# Fitting a helical minibinder to a PRC-barrel protein

The starting design was a 66-residue minibinder directed at a PRC-barrel domain-containing protein from Burkholderia.

Target sequence: MNAPTEQRLAATEAEIAHIEELSMHLIGGLVKIILTDVADGEVVGIANGLDRTVVGDGLLATVTVTTLDKNRVTLNLLDIEKVESAFLEHRSAFVAAGLLDLSGSSTVH

Starting binder sequence: SRELLLYLRMLGHLKDWYVEVMGADEEGMEELMEELKRFYEEYKRSGDMYKAAFSFKQRVLRKAAQ

Folding the sequences together gives this model.
């Protein structure tokens, strides 16, 4: 019987390397997350809550993603196959929904 | 060192991410270099590479809104 997903720790070198690669893509930004072993399993949203905690000899890594419908989904990074940028495809919708604040001060002529 | 290797991987990632978000024209490349310099300075000051990378991405996203 497998442990619950939210409690799975990365313990092998391969798992830790996988988490490190994913983490670079999940430190902010608008992303598309492809889930392992889930048909058509993808999550699109703002990755704004990456948490990496050492627990014993393992690493607990989770990310919280805010989706377009304003729900928050928390995923264990071990359940993620890969992460792609969703910025070009989805920026307008997320700006319109108020989830992406692009009103920076760089309006100088 | 392991930290140096990770830093170089992060630079590559930030560059690739920037190009995807902003494009690769000459003006964009000058801005990329300035943002990478700020990333380095913040990382050096704070010791926290991931926090500095987050700030980099937030600054770039604000520019992309225009």
């Amino acid at each position: 019987m497998n442990a619950p997903t939210e409690q799975r720790l990365a313990a092998t070198e391969a798992e830790i390397a996988h988490i490190e690669e994913l983490s670079m893509h999940l430190i902010g930004g608008l992303v598309k997350i492809i889930l392992t072993d889930v048909a058509d399993g993808e999550v699109v949203g703002i990755a704004n809550g990456l948490d990496r905690t050492v627990v014993g000899d393992g690493l607990l890594a989770t990310v919280t993603v805010t989706t377009l419908d304003k729900n928050r989904v928390t995923l264990n990074l071990l359940d993620i196959e890969k992460v792609e940028s969703a910025f070009l495809e989805h920026r307008s919708a997320f700006v319109a929904a108020g989830l992406l604040d692009l009103s920076g001060s760089s309006t100088v002529h | 060192s392991r930290e140096l290797l990770l830093y170089l991987r992060m630079l590559g990632h930030l560059k690739d991410w920037y190009v995807e978000v902003m494009g690769a024209d000459e003006e964009g490349m000058e801005e990329l270099m300035e943002e990478l310099k700020r990333f380095y300075e913040e990382y050096k000051r704070s010791g926290d590479m991931y926090k500095a990378a987050f700030s980099f991405k937030q600054r770039v996203l604000r520019k992309a809104a225009q």

Every structure, and every verdict on whether binding rose, fell or held, came from computation rather than measurement.

The binder faced the target with helices 1 and 3. On helix 1, Leu6, Arg9, Met10 and His13 gathered around target Met24, while Arg2 and Arg9 formed salt bridges with target Glu20 and Glu21, respectively. On helix 3, Tyr50, Phe54 and Lys57 lay against target Ile27. Further along, binder Val21 met target Phe87, and binder Ala65 met target Leu102. Each round applied script-chosen mutations to the running best.

## Round 1: V21W and L61Y

Binder Val21 rested on target Phe87, and binder Leu61 grazed target Leu102. When V21W and L61Y were put into the binder, predicted affinity held, and the starting design remained the running best.

Trp21 still met target Phe87. Tyr61 lay against target Gly28 and Leu102 and hydrogen-bonded to the Gly28 backbone. That bond may have done little more than repay the cost of displacing water.

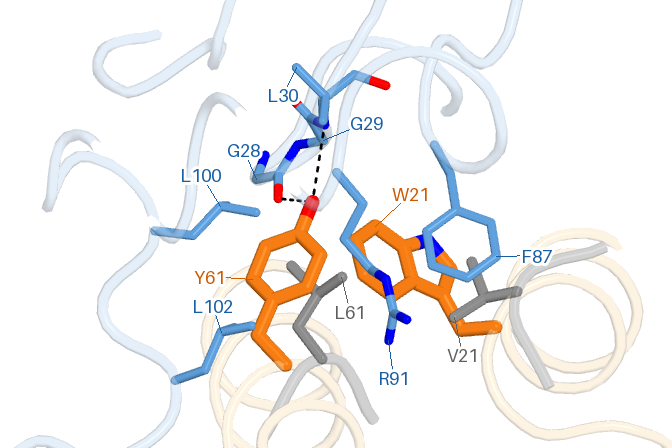
L61Y and V21W near target Gly28, Phe87 and Leu102, with old side chains in gray, new ones in orange and target residues in blue. In every panel, a dashed line is a polar contact in that particular model; a bond that most other predictions lack is treated as absent in the text.

## Round 2: A65F

Binder Ala65 touched target Leu102. The predicted effect of A65F on binding was neutral, and the mutation was dropped.

Phe65 reached target Phe87 and Arg91, and the binder shifted its pose. The rigid ring may have fitted only through a rearrangement that offset its benefit.

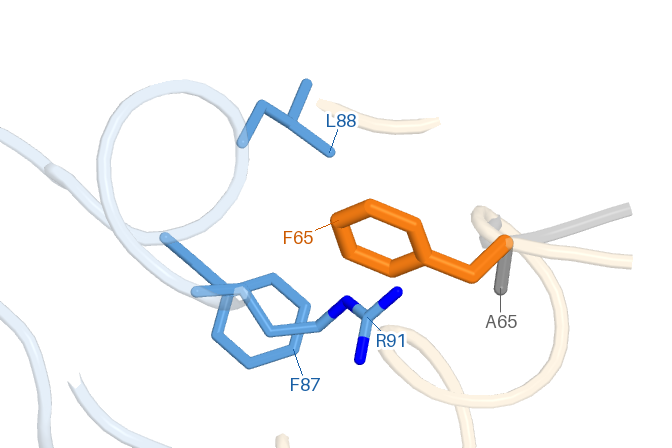
A65F near target Phe87, Leu88 and Arg91, with the old binder laid onto the new pose.

## Round 3: K51Q

Binder Lys51, on helix 3, had no lasting contact with the target. In silico, K51Q was expected to raise affinity, and the variant became the running best.

Gln51 did not engage the target either, so direct contacts did not explain the gain.

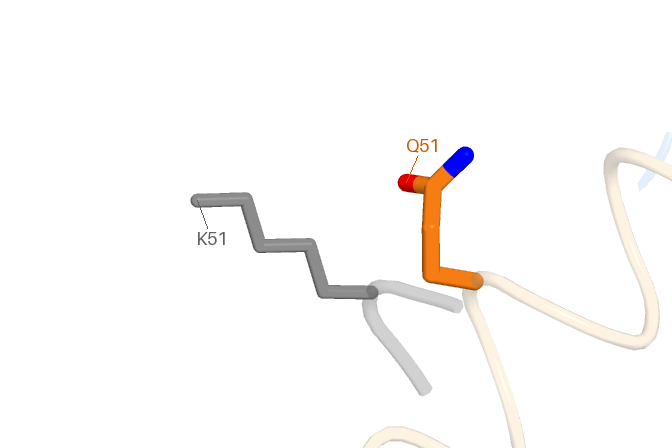
K51Q, with no target residue close enough to be drawn.

## Round 4: R2H and W17V

On binder helix 1, Arg2 formed a salt bridge with target Glu20, while Trp17 made no regular contact. Together, R2H and W17V registered as flat in predicted affinity, and neither was kept.

His2 replaced the salt bridge with a hydrogen bond, Val17 remained unengaged, and binder Leu6 lost touch with target Met24. The charge pair at position 2 appeared dispensable.

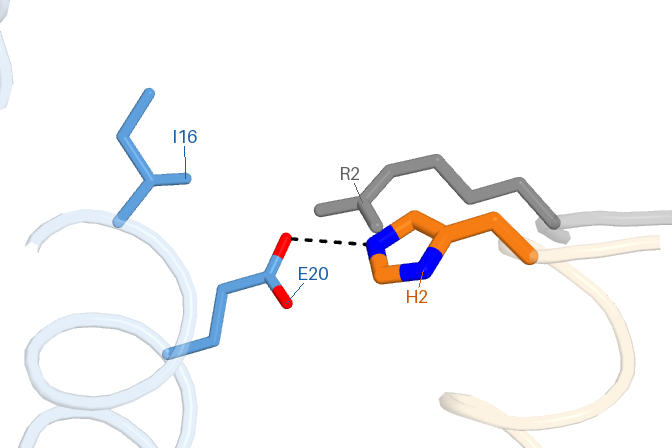
R2H beside target Ile16 and Glu20.

## Round 5: E20P and R62N

The binder's own Glu20, on helix 1, brushed target Ser85 and Leu88, and its Arg62, on helix 3, brushed target Leu102 and Ser103. In silico, the E20P/R62N variant's affinity declined steeply relative to the running best, and it was discarded.

The variant could not be placed reliably on the target. Proline lacks the amide hydrogen that helical hydrogen bonding uses, so damage to helix 1 was plausible, although R62N may have contributed.

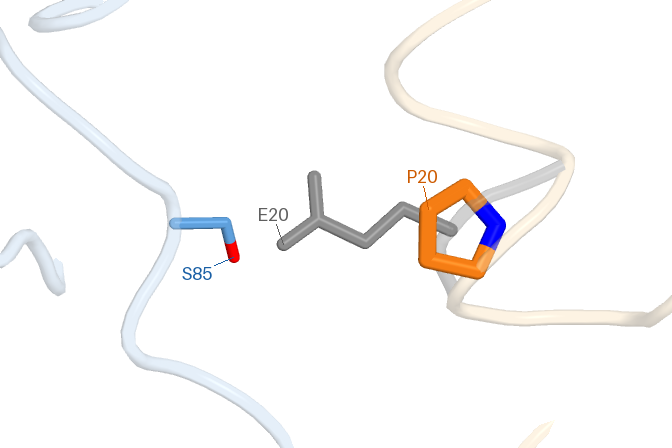
E20P near target Ser85, with the variant laid onto the earlier design's pose.

## Round 6: R9N and H13S

Binder Arg9 paired with target Glu20 and Glu21 and leaned on Met24. Binder His13 touched target Met24 and His25 and hydrogen-bonded to the Met24 backbone. When R9N and H13S were introduced, predicted affinity fell sharply, and both were rejected.

No dependable binding arrangement emerged. The shorter, neutral side chains probably could neither cover Met24 nor complement the target's acidic patch, but their separate shares were unknown.

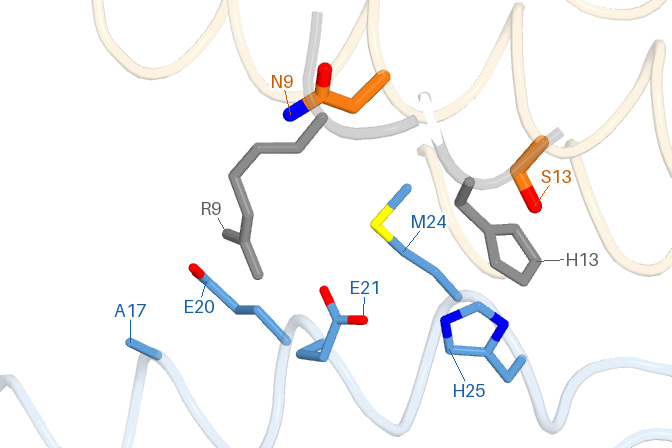
R9N and H13S with target Glu20, Glu21, Met24 and His25.

## Round 7: L6W and A65T

Binder Leu6 lay against target Met24, and binder Ala65 now only skimmed target Leu102. The computed effect of L6W and A65T on binding was negative, so the running best stood.

Trp6 spread across target Glu20, Glu21 and Met24, while Thr65 settled on target Leu102. Binder Arg9 lost its salt bridge to target Glu21, suggesting that the bulky indole crowded a useful neighbor.

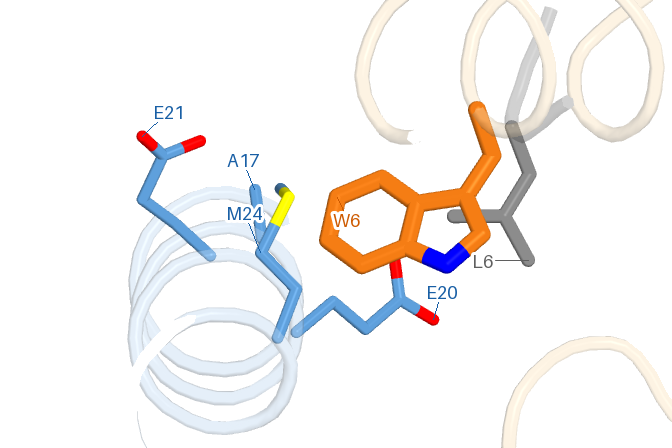
L6W beside target Glu20, Glu21 and Met24.

## Round 8: L61G

In the running best, binder Leu61 rested on target Phe87. In silico, L61G was not expected to alter affinity appreciably, and it was not retained.

Gly61 made only a glancing contact with target Leu102. Since the whole side chain could go, leucine had apparently contributed little there.

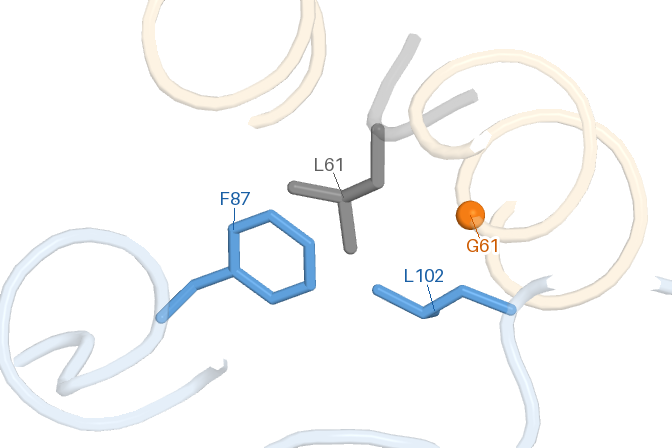
L61G near target Phe87 and Leu102.

## Round 9: H13N and F54Y

Binder His13 bonded to the target Met24 backbone and touched Met24 and His25, while binder Phe54 covered target Ile27 and Gly28. H13N and F54Y registered a large drop in predicted affinity, and the pair was set aside.

The modelling yielded no trustworthy pose. As in round 6, His13 had given way to a smaller residue, which made loss of its ring the leading suspect without proving it.

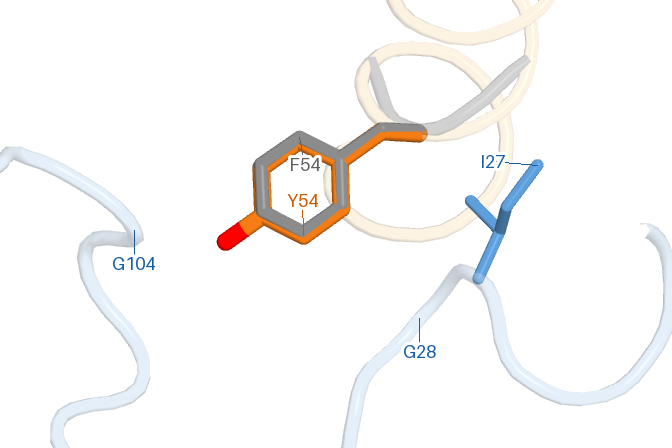
F54Y near target Ile27 and Gly28, with the variant laid onto the earlier design's pose.

## Round 10: L5R, F54Y and L61Y

Binder Leu5, on helix 1, had no stable partner on the target. Binder Phe54 covered target Ile27 and Gly28, and binder Leu61 met target Phe87. In silico, the L5R/F54Y/L61Y variant's affinity improved over the running best, and all three mutations were carried forward.

Arg5 stayed unengaged, and Tyr54 kept the phenylalanine's partners. Tyr61 lay against target Gly29, Phe87 and Leu102 and hydrogen-bonded to the target Leu30 backbone. Binder Gln58 also gained a bond to the target Gly28 backbone.

Glycines leave a strand's backbone accessible, which can suit a flat ring bearing a hydroxyl. Yet L61Y had brought no gain alongside V21W, so any benefit seemed to depend on context, and no single mutation could be credited. The presence of Tyr54 here also pointed further toward H13N as the trouble in round 9.

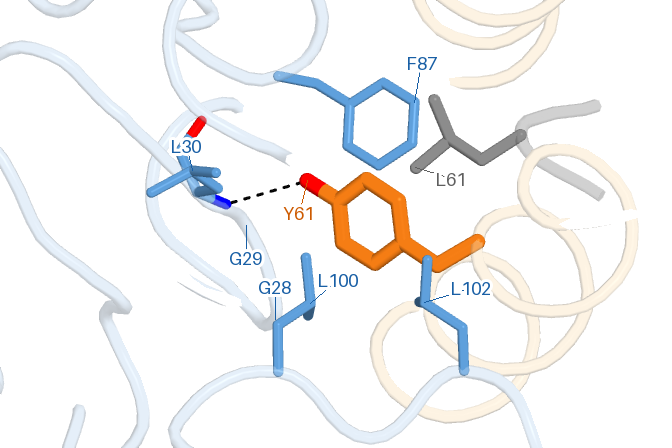
L61Y with target Gly29, Leu30, Phe87 and Leu102.

## Round 11: H13R and Y50F

Binder His13 still touched target Met24 and His25, bonding to the Met24 backbone, and binder Tyr50 contacted target Ser23, Met24 and Arg52. When H13R and Y50F were put in, predicted affinity fell heavily, and neither was kept.

Arg13 stayed against target Met24 and His25, adding a salt bridge to Glu21 and a hydrogen bond to His25, but the backbone bond vanished. Phe50 retained only target Ser23 and Arg52. Binder Lys57 and Gln58 also lost their bonds to the backbone of target Met24 and Gly28, respectively. The new interactions apparently could not replace this network.

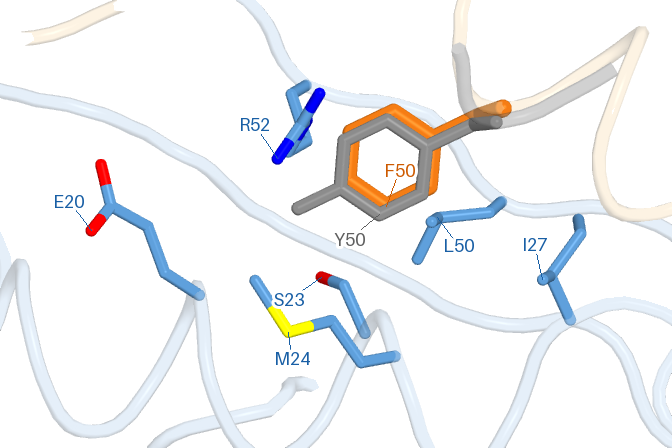
Y50F near target Ser23, Met24 and Arg52.

## Round 12: M10W, R62I and A65D

Binder Met10 lay on target Met24, binder Arg62 skimmed target Leu102 and Gly104, and binder Ala65 touched Leu102. The modelled effect of M10W, R62I and A65D on binding was negative, and the variant was dropped.

Trp10 reached target Met24 and Ile27, Ile62 met target Gly104, and Asp65 paired with target Arg91 while touching Leu102. However, binder Leu6 left target Met24, and binder Lys57 left target Ile27. Tryptophan may have displaced these neighbors, and aspartate may have been costly to bury in largely nonpolar surroundings.

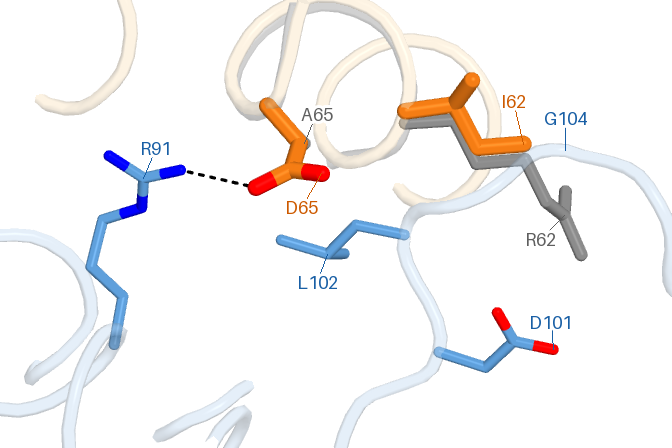
R62I and A65D with target Arg91, Leu102 and Gly104.

## Round 13: R2L and R62M

Both binder arginines made only light contact, Arg2 with target Glu20 and Arg62 with target Leu102 and Gly104. In silico, R2L and R62M were expected to lower affinity, and the running best was unchanged.

Leu2 found no steady partner, and Met62 rested on target Gly104. Binder Arg9 gained a salt bridge to target Glu20, while binder Lys57 lost contact with target Ile27. Removing two positive charges may have weakened attraction to the acidic target, though the contacts gave no clear explanation.

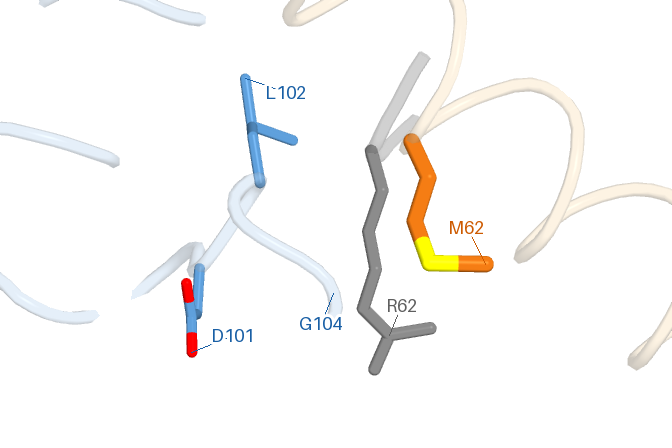
R62M near target Asp101, Leu102 and Gly104.

## Round 14: L6K, Y50M and Q58L

Binder Leu6 touched target Glu20 and Met24, binder Tyr50 touched target Ser23, Met24 and Arg52, and binder Gln58, on helix 3, bonded to the target Gly28 backbone. L6K, Y50M and Q58L registered a steep fall in computed affinity and were rejected.

Lys6 formed a salt bridge with target Glu20, Met50 met target Ser23 and Ile27, and Leu58 disengaged, although binder Tyr61 picked up a bond to the Gly28 backbone. Neither position 6 nor position 50 still covered target Met24. That exposure and the loss of glutamine's amide probably outweighed the additions.

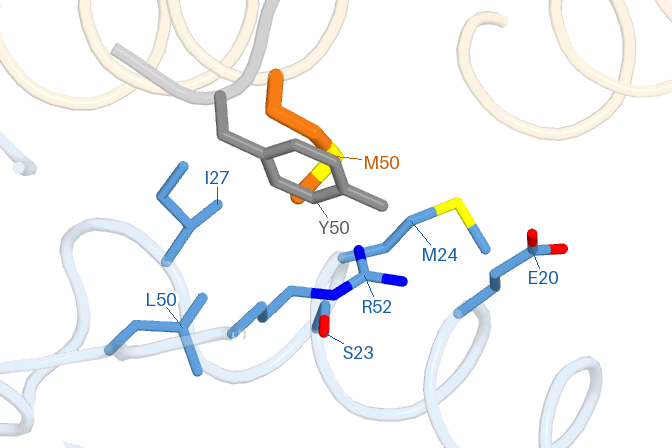
Y50M near target Ser23, Met24, Ile27 and Arg52.

## Round 15: W17V and A65L

Binder Trp17 had no persistent target contact, and binder Ala65 touched target Leu102. In silico, the W17V/A65L variant's affinity improved greatly, and it became the running best.

Val17 remained unengaged, whereas Leu65 nestled among target Phe87, Arg91, Val95, Leu100 and Leu102. Binder Lys57 gained a bond to the target His25 backbone, and binder Tyr61 settled against target Leu30.

W17V had brought no gain alongside R2H, so leucine was the likelier source, although it was never tested alone. It seemed to fill a hydrophobic pocket for which alanine and threonine were too small, aspartate too polar and phenylalanine too bulky.

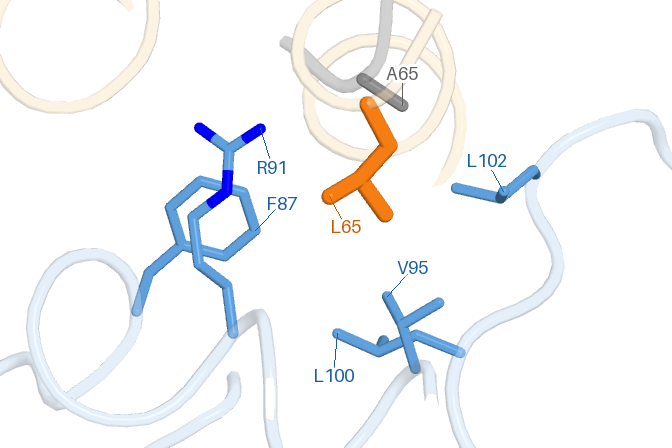
A65L with target Phe87, Arg91, Val95, Leu100 and Leu102.

## Round 16: L6P, M10R and Q58I

Binder Leu6 and Met10 both lay against target Met24, and binder Gln58 bonded to the target Gly28 backbone. When L6P, M10R and Q58I were introduced, predicted affinity plunged, and the variant was discarded.

No credible pose was found. Proline could have distorted helix 1, arginine put a charge at a hydrophobic contact, and isoleucine could not supply glutamine's hydrogen bond. Any of these might have contributed.

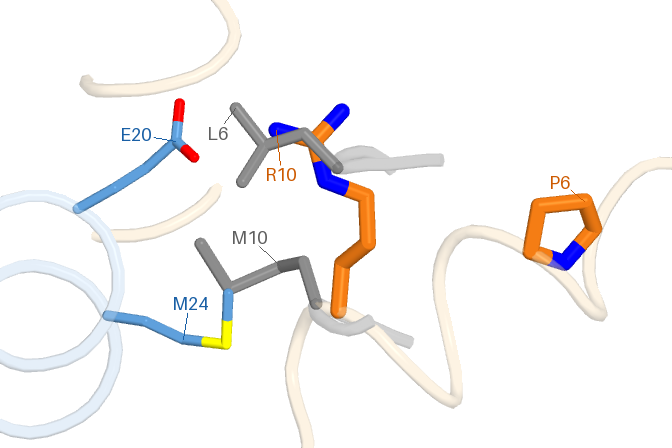
M10R and L6P near target Glu20 and Met24, with the variant laid onto the earlier design's pose.

## The resulting design

The best design overall came from round 15 and carried L5R, W17V, K51Q, F54Y, L61Y and A65L. It was predicted to bind far better than the starting design, and its interface was modelled with confidence.

Final binder sequence: SRELRLYLRMLGHLKDVYVEVMGADEEGMEELMEELKRFYEEYKRSGDMYQAAYSFKQRVYRKALQ

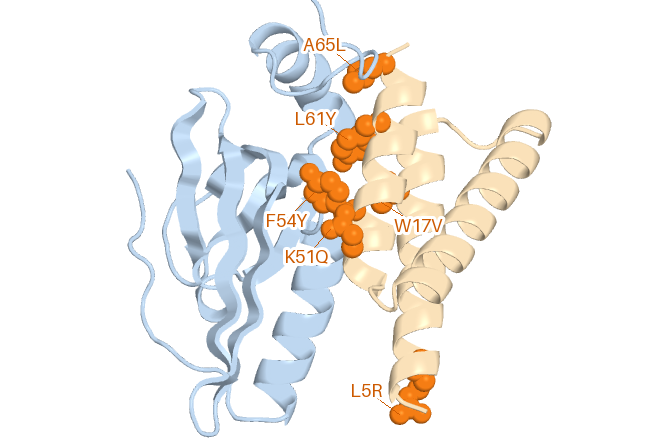
The whole final complex, with the target in pale blue, the binder in pale orange and side chains that differ from the start as orange spheres.

## What this target wants from a binder

Along helix 1, the predictions favored moderately sized hydrophobic residues, Leu6 and Met10, around target Met24, with Arg9 complementing target Glu20 and Glu21. They also favored His13 bonded to the Met24 backbone. Every variant that replaced it fared far worse, though each carried a second mutation.

Along helix 3, they favored aromatic Tyr50 and Tyr54 beside target Ile27, followed by side chains able to hydrogen-bond to the target backbone between Met24 and Leu30: Lys57, Gln58 and Tyr61. The largest predicted gain came with Leu65 in the pocket lined by target Phe87, Val95, Leu100 and Leu102. Binder Gln51 was preferred to lysine for reasons the contacts did not reveal.

The predictions disfavored variants with proline in helix 1, tryptophan or charged residues at positions 6 and 10, or nonpolar replacements for both Arg2 and Arg62. Added salt bridges did not rescue designs that uncovered target Met24 or gave up hydrogen bonds to the target backbone.